# Designing against a basic strand and its neighbouring helix: a binder for a DUF3052 domain-containing protein

Target, DUF3052 domain-containing protein from Leptolinea (possibly one domain of it): MGTPLSKKLQIKAGVTLHVVNVPHNLKEILIKDLEPTPVDFSGLEKPEAILIFVQNRQQVEEKIKQIMSVLKSVSLIWLAYPKGTSGVETDINRDILWKMMASYGYKPARMIAINEIWSGMRFSKI

Starting binder, a 64-residue minibinder: QHYEFEEEKRIFLGLLGPYEYFEYDGKIFRENYDNEDDVEEVPLLTPEERAAVRMYSPDYEFNQ

In silico complex, binder last:
């Protein structure tokens, strides 16, 4: 068994992970995988850690623009995107996501597997 | 080898193929981000690896 997901996501003890755009079937799985990390799917009040699920370019643009003002004050930012081997229809990959996030002033800071379907990339400000 | 890394001490260097390159306690490692058991110290980066690190971490000063 690998490193616990909360450790891979670099979440400190007691910090809530705010999750944006989660696939409906993953909510319960994430709660169990992240125990004892608190997970909040409904709000972004003064977040310290954010995980954003994106399936395609459109979702990257929509979600980043929607929450940009909040993101500027958050140091632990993760995007989850489908692996190339996942079978999920997508027009993004690691390199495309990197370039899109660079246009918003962010650069990669860590790469993990979230599960068999989803990769996670951490971003930090340039 | 079995490595245990404190995540907050990892210094991201770059990505190449399936690997993340990072510095830890003054040494460079690569870790397969899909397979944590595939990790090793890289005492001497290849030219391709150095190029990847320069792309992602342009201010990094190599000690090799």
């Amino acid at each position: 068994m690998g490193t616990p997901l909360s450790k891979k996501l670099q979440i400190k003890a007691g910090v809530t992970l705010h999750v944006v755009n989660v696939p409906h079937n993953l909510k319960e799985i994430l709660i169990k995988d992240l125990e004892p990390t608190p997970v909040d799917f409904s709000g972004l009040e003064k977040p310290e850690a954010i995980l954003i699920f994106v399936q395609n370019r459109q979702q990257v643009e929509e979600k980043i623009k929607q929450i940009m003002s909040v993101l500027k004050s958050v140091s632990l930012i993760w995007l989850a995107y489908p692996k190339g081997t996942s079978g999920v229809e997508t027009d993004i990959n690691r390199d495309i996501l990197w370039k899109m996030m660079a246009s918003y002033g962010y650069k990669p800071a860590r790469m993990i597997a979230i599960n068999e379907i989803w990769s996670g990339m951490r971003f930090s400000k340039i | 080898q079995h490595y245990e890394f404190e995540e907050e001490k990892r210094i991201f260097l770059g990505l190449l193929g399936p690997y993340e390159y990072f510095e830890y306690d003054g040494k460079i490692f690569r870790e397969n981000y899909d397979n944590e058991d595939d990790v090793e110290e890289v005492p001497l980066l290849t030219p391709e690896e150095r190029a990847a690190v320069r792309m992602y971490s342009p201010d990094y000063e190599f000690n090799q």

## The site

The target offers the binder a strand running from Pro108 to Ala113, with a helix beside it that carries Arg94 and Trp98. Loop residues Thr3, Gln10 and Lys83 lie around the edge. Much of this surface is positively charged, but Trp98, Pro108, Ala109 and Met111 provide apolar patches.

In the starting design, the binder's Phe12 and Leu15 cover the apolar parts of the strand and Arg94. Its Glu7, Glu20 and Glu31 form salt bridges with the target's Arg110, and its Tyr33 pairs backbone to backbone with Ala113. Met55 and Tyr56, on the binder's helix, rest against Trp98. All the structures here, and the binding calls drawn from them, are computed; nothing has been measured.

## The outer loops, Arg110 and the Trp98 helix

The first variant is Glu4Ala/Glu7Gln/Glu36Phe, three swaps in binder loops. If we introduce them together, what we should see is looser predicted binding, so the working design stays as it is. Glu4 has no steady target contact before or after. Gln7 still reaches Gln10 and Arg110, but without a salt bridge. Phe36 lies against Thr3, Lys8, Arg110 and Ile112, replacing Glu36's hydrogen bonds to Thr3 and salt bridge to Lys8. A likely reason is the loss of negative charge facing a basic surface, though the swaps cannot be separated.

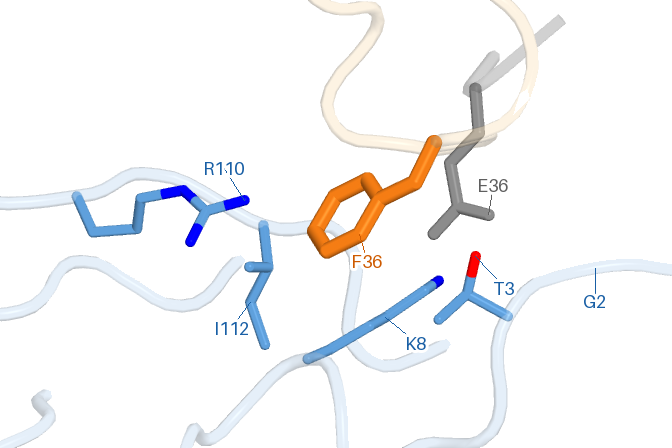
Close-up of Glu36Phe beside the target's Gly2, Thr3, Lys8, Arg110 and Ile112, with the old side chain gray, the new one orange and the target's residues blue. The close-ups each come from a single predicted structure, whose polar contacts are dashed; the text follows the consensus of the predictions, so the two can differ.

Next comes Arg10Trp/Met55Glu/Tyr56Met, one loop swap and two on the binder's helix. Computed against the running best, it is positive for predicted binding, and all three swaps carry forward. Arg10 sat against the target's Arg110, like charge to like; Trp10 keeps that contact without the repulsion, which may be what helps. Glu55 still touches Trp98, and Met56 still covers Trp98 and Pro108. Glu36 loses its salt bridge to Lys8, evidently a tolerable cost.

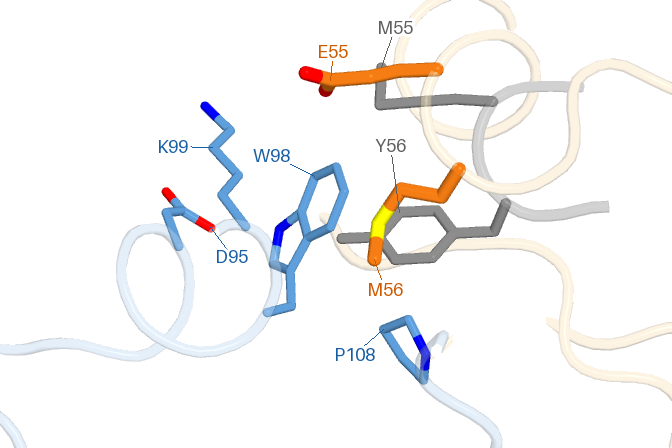
Close-up of Tyr56Met and Met55Glu near the target's Asp95, Trp98, Lys99 and Pro108.

## The loops facing Arg94 and Arg110

Gly17Trp/Tyr33Leu changes two binder loop positions that meet Arg94. Against the running best, it is predicted to leave a much poorer binder, and it is dropped. Gly17 gave a backbone hydrogen bond to Arg94, while Tyr33 bonded to Arg94, covered Met111 and paired with Ala113. The variant's interface cannot be placed reliably, so its new contacts cannot be read. Trp's bulk at a glycine position is one possible cause, and the loss of Tyr33's polar group another.

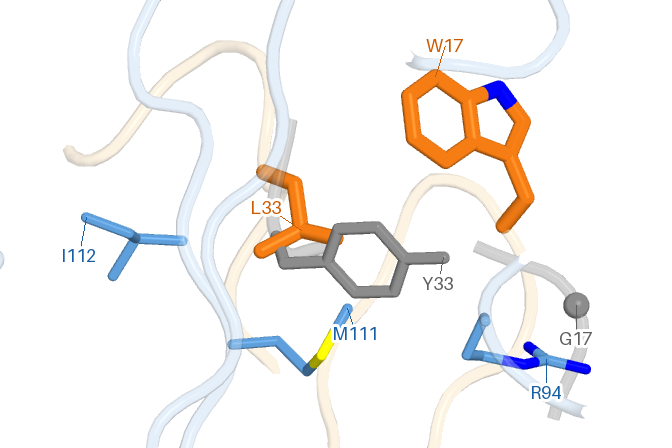
Close-up of Tyr33Leu and Gly17Trp near the target's Arg94, Met111 and Ile112.

Glu7Asn/Trp10Tyr works on the two loop residues near Arg110. The change seems to hurt predicted binding, and the working design is kept. Glu7 had a salt bridge to Arg110 and a hydrogen bond to Gln10; the shorter, neutral Asn7 only grazes both. Tyr10 still lies against Arg110, but Glu31 loses its salt bridge there. Weaker charge pairing is a fair inference, with Tyr10's own share unknown.

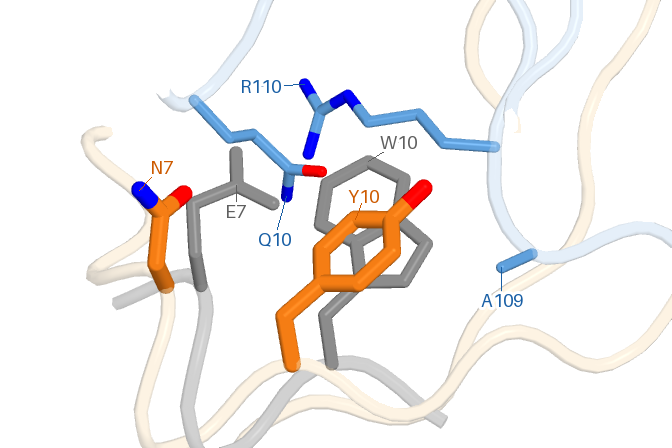
Close-up of Glu7Asn and Trp10Tyr near the target's Gln10, Ala109 and Arg110.

Gly17Asp/Glu20Gln pairs a loop swap with one on the binder's second strand. Its predicted binding outlook is positive, and both swaps join the working design. Asp17 forms a salt bridge with Arg94, a natural match of charges that may account for the gain. Gln20 gives up Glu20's salt bridge to Arg110 but keeps the hydrogen bond to Met111's backbone and rests against Met111. Tyr33's hydrogen bond to Arg94 and Glu31's salt bridge to Arg110 are lost, so the improvement is not a simple sum of contacts.

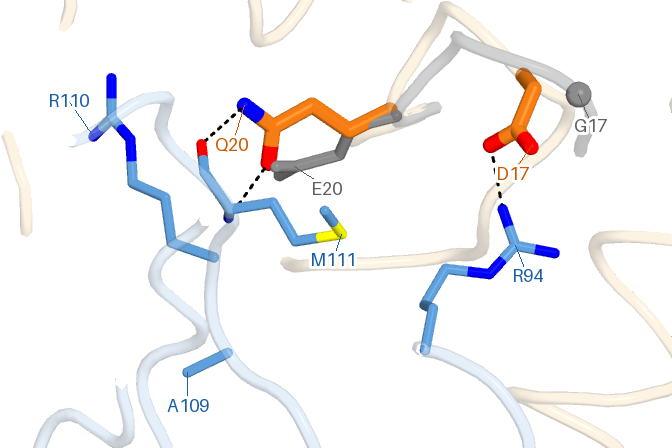
Close-up of Glu20Gln and Gly17Asp near the target's Arg94, Ala109, Arg110 and Met111.

## Acidic loops and the first strand

In the working design, Glu7 now forms salt bridges with the target's Lys12 and Arg122, and Asp34 forms one with Lys83. The variant Glu7Lys/Asp34Tyr replaces both acids. Our calculations indicate that it strongly disfavors complex formation with the target, so neither swap is kept. Lys7 ends up near Arg110 with the same charge, and Tyr34 makes only slight contact with Lys83 and Ala113. Repulsion and lost salt bridges plausibly act together here.

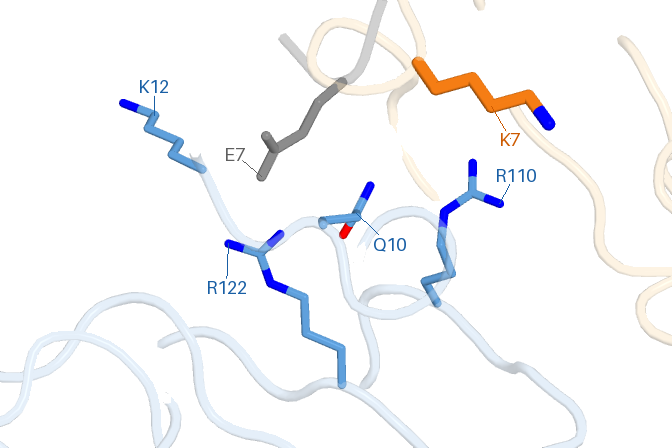
Close-up of Glu7Lys near the target's Gln10, Lys12, Arg110 and Arg122.

Phe12Glu/Asp34Glu/Glu36Lys touches the first strand and two loops. If we introduce it, what we should see is much looser predicted binding, and the working design stands. Phe12 had covered Pro108, Ala109 and Arg110, Asp34 held Lys83, and Glu36 lay lightly against Thr3 and Lys8. No dependable interface is predicted for the variant. Glu12 would put a charge on a largely apolar patch and Lys36 would face basic Lys8, so either could contribute.

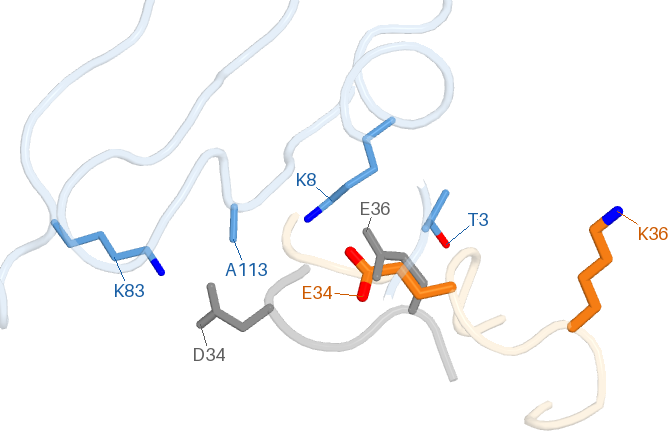
Close-up of Glu36Lys and Asp34Glu near the target's Thr3, Lys8, Lys83 and Ala113, with the variant laid onto the earlier design's pose.

## Loop positions away from the target, and Phe12 with Asp17

Pro18Arg/Leu44Ile alters two binder loop residues that have no steady target contact before or after. Computed against the running best, it is positive for predicted binding, and both swaps carry forward. Around them, Asp17 trades its salt bridge with Arg94 for a backbone hydrogen bond, Tyr33 regains its hydrogen bond to Arg94, and Phe12 leaves Arg110. These contacts do not clearly explain the gain.

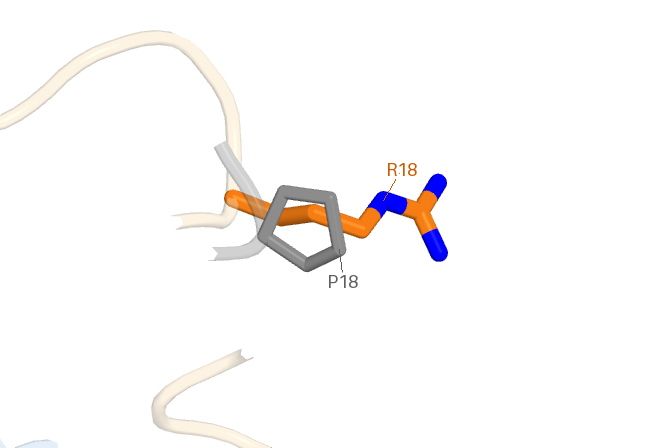
Close-up of Pro18Arg, with no target residue close enough to be drawn.

Phe12Trp/Asp17Glu enlarges one side chain on the first strand and one in the adjoining loop. Against the running best, it is predicted to leave a poorer binder, and the working design is unchanged. Trp12 still covers Pro108 and Ala109, and Glu17 keeps the backbone hydrogen bond to Arg94. Met56 does lose Pro108, perhaps because the larger Trp crowds it, but the contacts do not settle the matter.

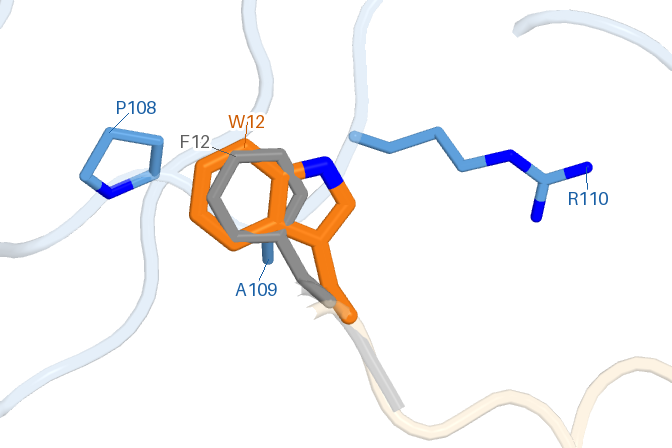
Close-up of Phe12Trp near the target's Pro108, Ala109 and Arg110.

## Arg110, Trp98 and the second strand

Trp10Arg/Glu55Lys/Met56Tyr changes the loop residue at Arg110 and two helix residues at Trp98. The change seems to hurt predicted binding badly, so it is set aside. Arg10 again lies against Arg110 with matching charge. Lys55 still touches Trp98, and Tyr56 still covers Trp98 and Pro108, so contact alone does not rescue the variant. Adding positive charge to face a basic target is the likeliest problem.

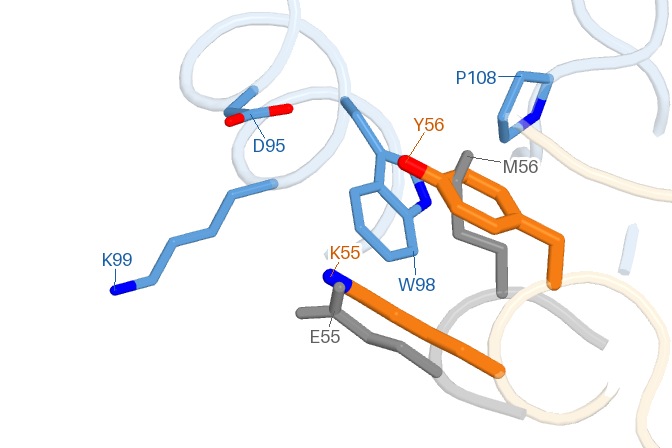
Close-up of Met56Tyr and Glu55Lys near the target's Asp95, Trp98, Lys99 and Pro108.

Trp10Arg/Asp17Gly/Gln20Glu restores the starting residues at three positions. Its predicted binding outlook is strongly negative, and the working design holds. Gly17 keeps the backbone hydrogen bond to Arg94, while Glu20 regains its salt bridge to Arg110 and Glu7 shifts its own there from Arg122. Those added salt bridges evidently do not compensate, perhaps because Arg10 brings back the repulsion at Arg110.

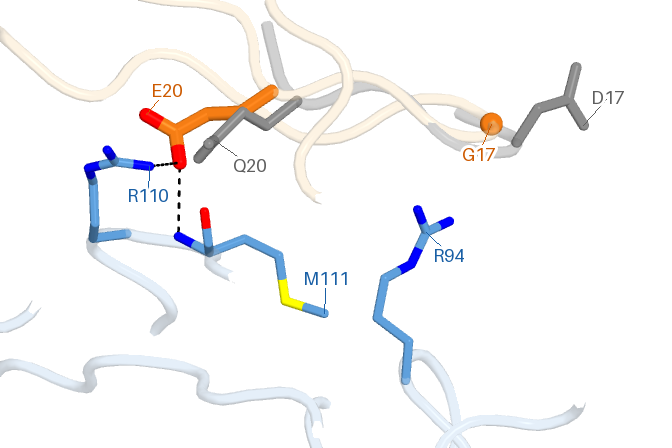
Close-up of Gln20Glu and Asp17Gly near the target's Arg94, Arg110 and Met111.

## Tyr33 and its surroundings

Glu7Asn/Tyr33Lys changes two binder loop residues. Our calculations indicate that it strongly disfavors complex formation with the target, and neither swap is kept. Asn7 hydrogen-bonds to Arg110 and to the backbone of the target's Lys7, but loses Glu7's salt bridge to Arg122. Tyr33 had bonded to Arg94, lain against Arg94 and Met111, and paired with Ala113; Lys33 makes only passing contact with Met111 and Ala113. A positive, non-aromatic side chain looks poorly suited to a place beside Arg94.

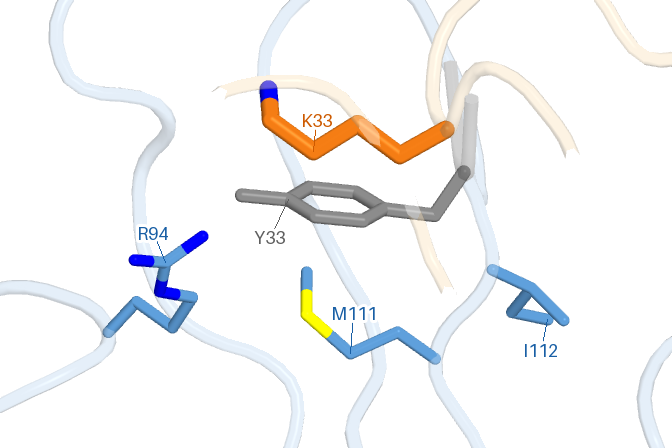
Close-up of Tyr33Lys near the target's Arg94, Met111 and Ile112.

Tyr33Phe/Asp34Glu is a milder pair in the same loop. If we introduce it, what we should see is looser predicted binding, and the working design remains. Phe33 keeps Met111 and the backbone pairing with Ala113 but loses both contacts with Arg94. Glu34 keeps the salt bridge to Lys83 and lies against it as well. The missing tyrosine hydroxyl is therefore the more likely culprit.

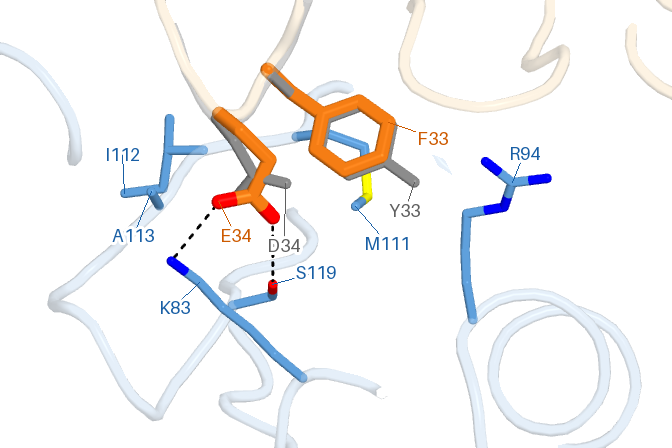
Close-up of Tyr33Phe and Asp34Glu near the target's Lys83, Arg94, Met111, Ile112, Ala113 and Ser119.

Tyr33Phe/Met56Phe combines that loop swap with one on the helix. Computed against the running best, it is strongly negative for predicted binding, and it is not adopted. Phe33 again loses Arg94, while Phe56 still covers Trp98 and Pro108. The lost polar contact fits the direction of the result, but the contacts do not show why the fall is so large.

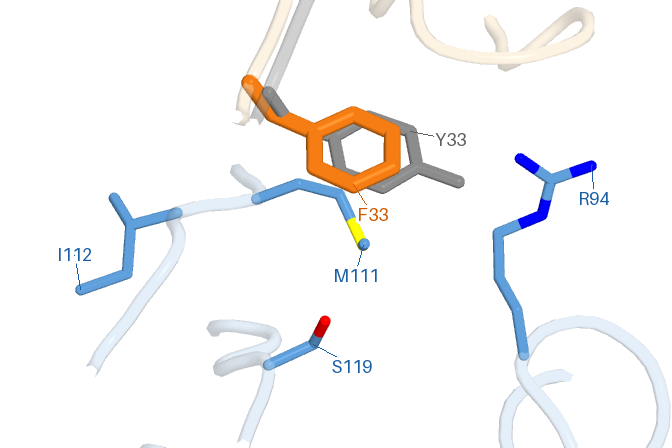
Close-up of Tyr33Phe near the target's Arg94, Met111, Ile112 and Ser119.

## The apolar patch at Pro108 and Trp98

Phe12Ile/Met56Trp alters the two binder residues that share Pro108. Against the running best, it is predicted to leave a much poorer binder, so the working design stays. Ile12 touches only Ala109 and Trp56 only Trp98, leaving Pro108 uncovered by either, and Glu55 also loses Trp98. Reduced apolar cover is a reasonable explanation, with the blame shared between the swaps.

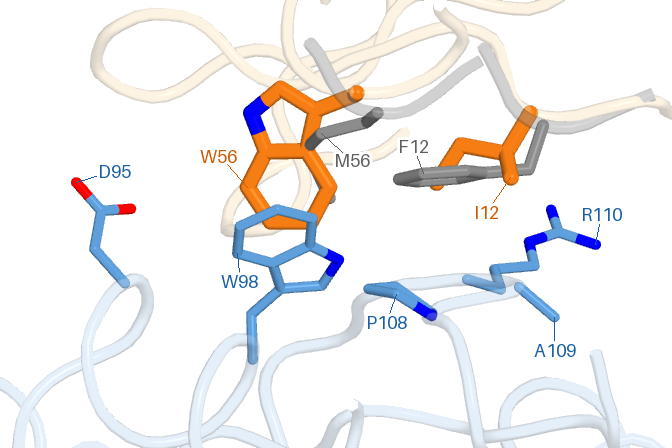
Close-up of Phe12Ile and Met56Trp near the target's Asp95, Trp98, Pro108, Ala109 and Arg110.

Phe12Tyr/Glu55Lys adds a hydroxyl on the strand and reverses a charge on the helix. The change seems to hurt predicted binding badly, and it is not carried forward. Tyr12 keeps Pro108 and Ala109 and gains Arg110, Lys55 still touches Trp98, and Leu15 reaches Trp98 too. With contacts preserved or added, the reversed charge near a basic surface is a plausible but unproven cause.

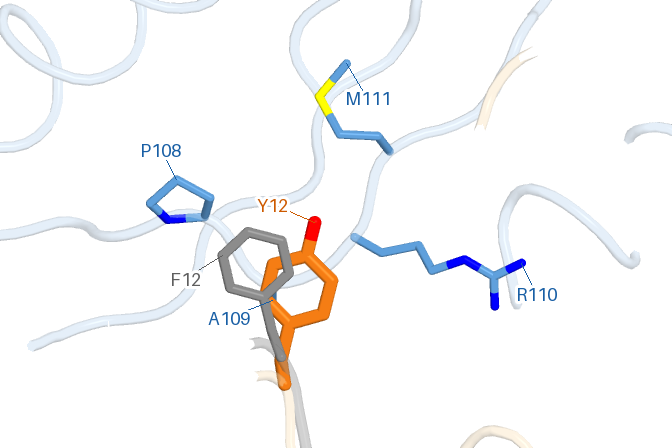
Close-up of Phe12Tyr near the target's Pro108, Ala109, Arg110 and Met111.

## Leu15 and the charged positions around it

Leu15Gln/Glu36Leu exchanges an apolar strand residue for a polar one and does the reverse in a loop. Its predicted binding outlook is strongly negative, and the working design is kept. Gln15 hydrogen-bonds to Arg94 and still touches Met111, yet Asp17 and Tyr33 both lose their hydrogen bonds to Arg94. Leu36 loses Glu36's side-chain bonds to Thr3, keeping a backbone one. The new polar contact at Arg94 may simply displace older ones.

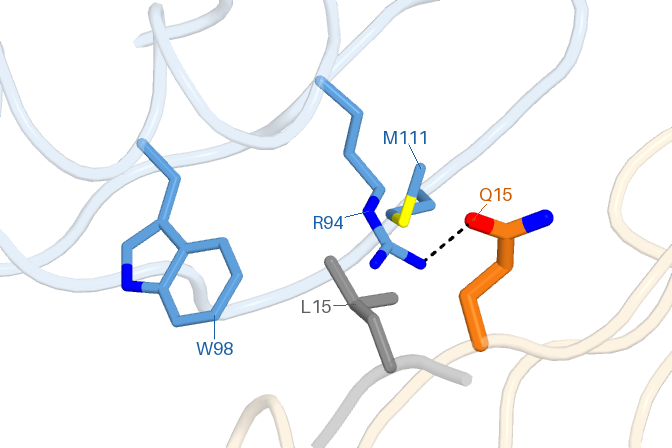
Close-up of Leu15Gln near the target's Arg94, Trp98 and Met111.

Glu7Leu/Leu15Gln repeats the strand swap with a different partner. Our calculations indicate that it strongly disfavors complex formation with the target, and nothing changes in the working design. Leu7 still rests on Gln10 but cannot form the salt bridge to Arg122. Gln15 keeps touching Arg94 and Met111, though a polar side chain is probably a weaker apolar partner for Met111.

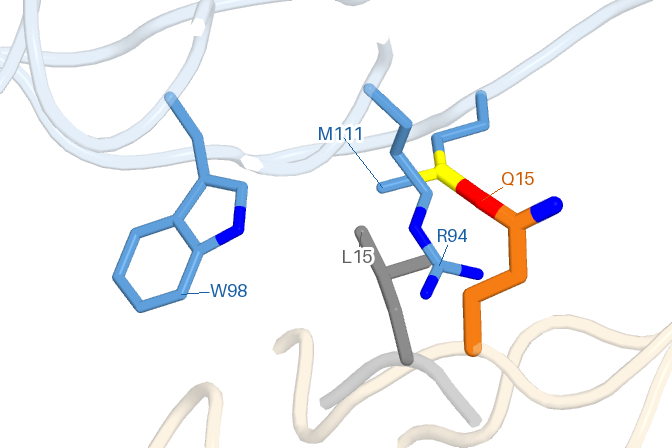
Close-up of Leu15Gln, from the variant that also carries Glu7Leu, near the target's Arg94, Trp98 and Met111.

Trp10Asp/Asp17Gln/Glu55Lys redistributes charge over two loops and the helix. If we introduce it, what we should see is much looser predicted binding, and the working design stands. Asp10 gains a salt bridge to Arg110, Gln17 keeps the backbone hydrogen bond to Arg94, and Lys55 still touches Trp98. The salt bridge evidently does not make up for the rest; losing Trp10's aromatic surface and two acids is a possible reason.

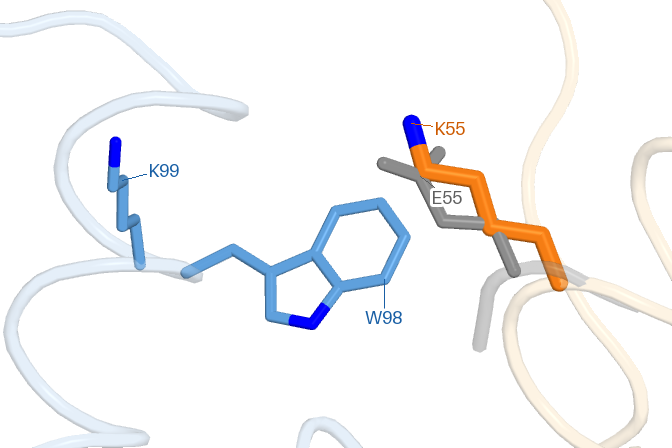
Close-up of Glu55Lys near the target's Trp98 and Lys99.

## The finished interface

The best design overall is the one reached with Pro18Arg/Leu44Ile. It also carries Arg10Trp, Met55Glu, Tyr56Met, Gly17Asp and Glu20Gln, and is predicted to bind far better than the starting design.

Final binder: QHYEFEEEKWIFLGLLDRYQYFEYDGKIFRENYDNEDDVEEVPILTPEERAAVREMSPDYEFNQ

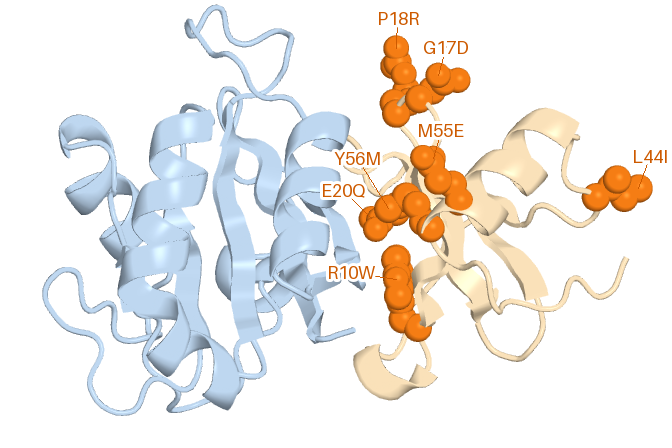
The whole final complex, with the target pale blue, the binder pale orange and the side chains that differ from the start shown as orange spheres.

## What this target wants from a binder

The predictions favor an apolar core flanked by acids. At position 12, they favor phenylalanine against Pro108 and Ala109: Glu, Trp, Ile and Tyr all fare worse, though each arrives with other swaps. Leucine suits position 15, where glutamine fails in two different pairings. Methionine at 56 covers Trp98 and Pro108, and Tyr, Phe and Trp there all belong to poorer variants.

Tyrosine at 33 looks especially valuable, because it joins an aromatic face to a polar contact with Arg94; Leu, Lys and Phe all accompany losses. Position 10 favors tryptophan against Arg110. Arginine invites repulsion there, and even an aspartate that forms a salt bridge does not rescue its variant.

Around this core, acids at 7, 34 and 36 answer the target's Arg122, Lys83 and Thr3. Lysine at 7 or 36 is best avoided, as is lysine at 55, which appears only in much poorer variants. Position 17 favors a small acid, and position 20 accepts glutamine, whose bond to Met111's backbone matters more than another salt bridge to Arg110 seems to. Since almost every swap was tested in company, these are preferences to build on, not isolated effects. The gain with Pro18Arg/Leu44Ile is also a reminder that residues away from the target can matter for reasons the contacts do not show.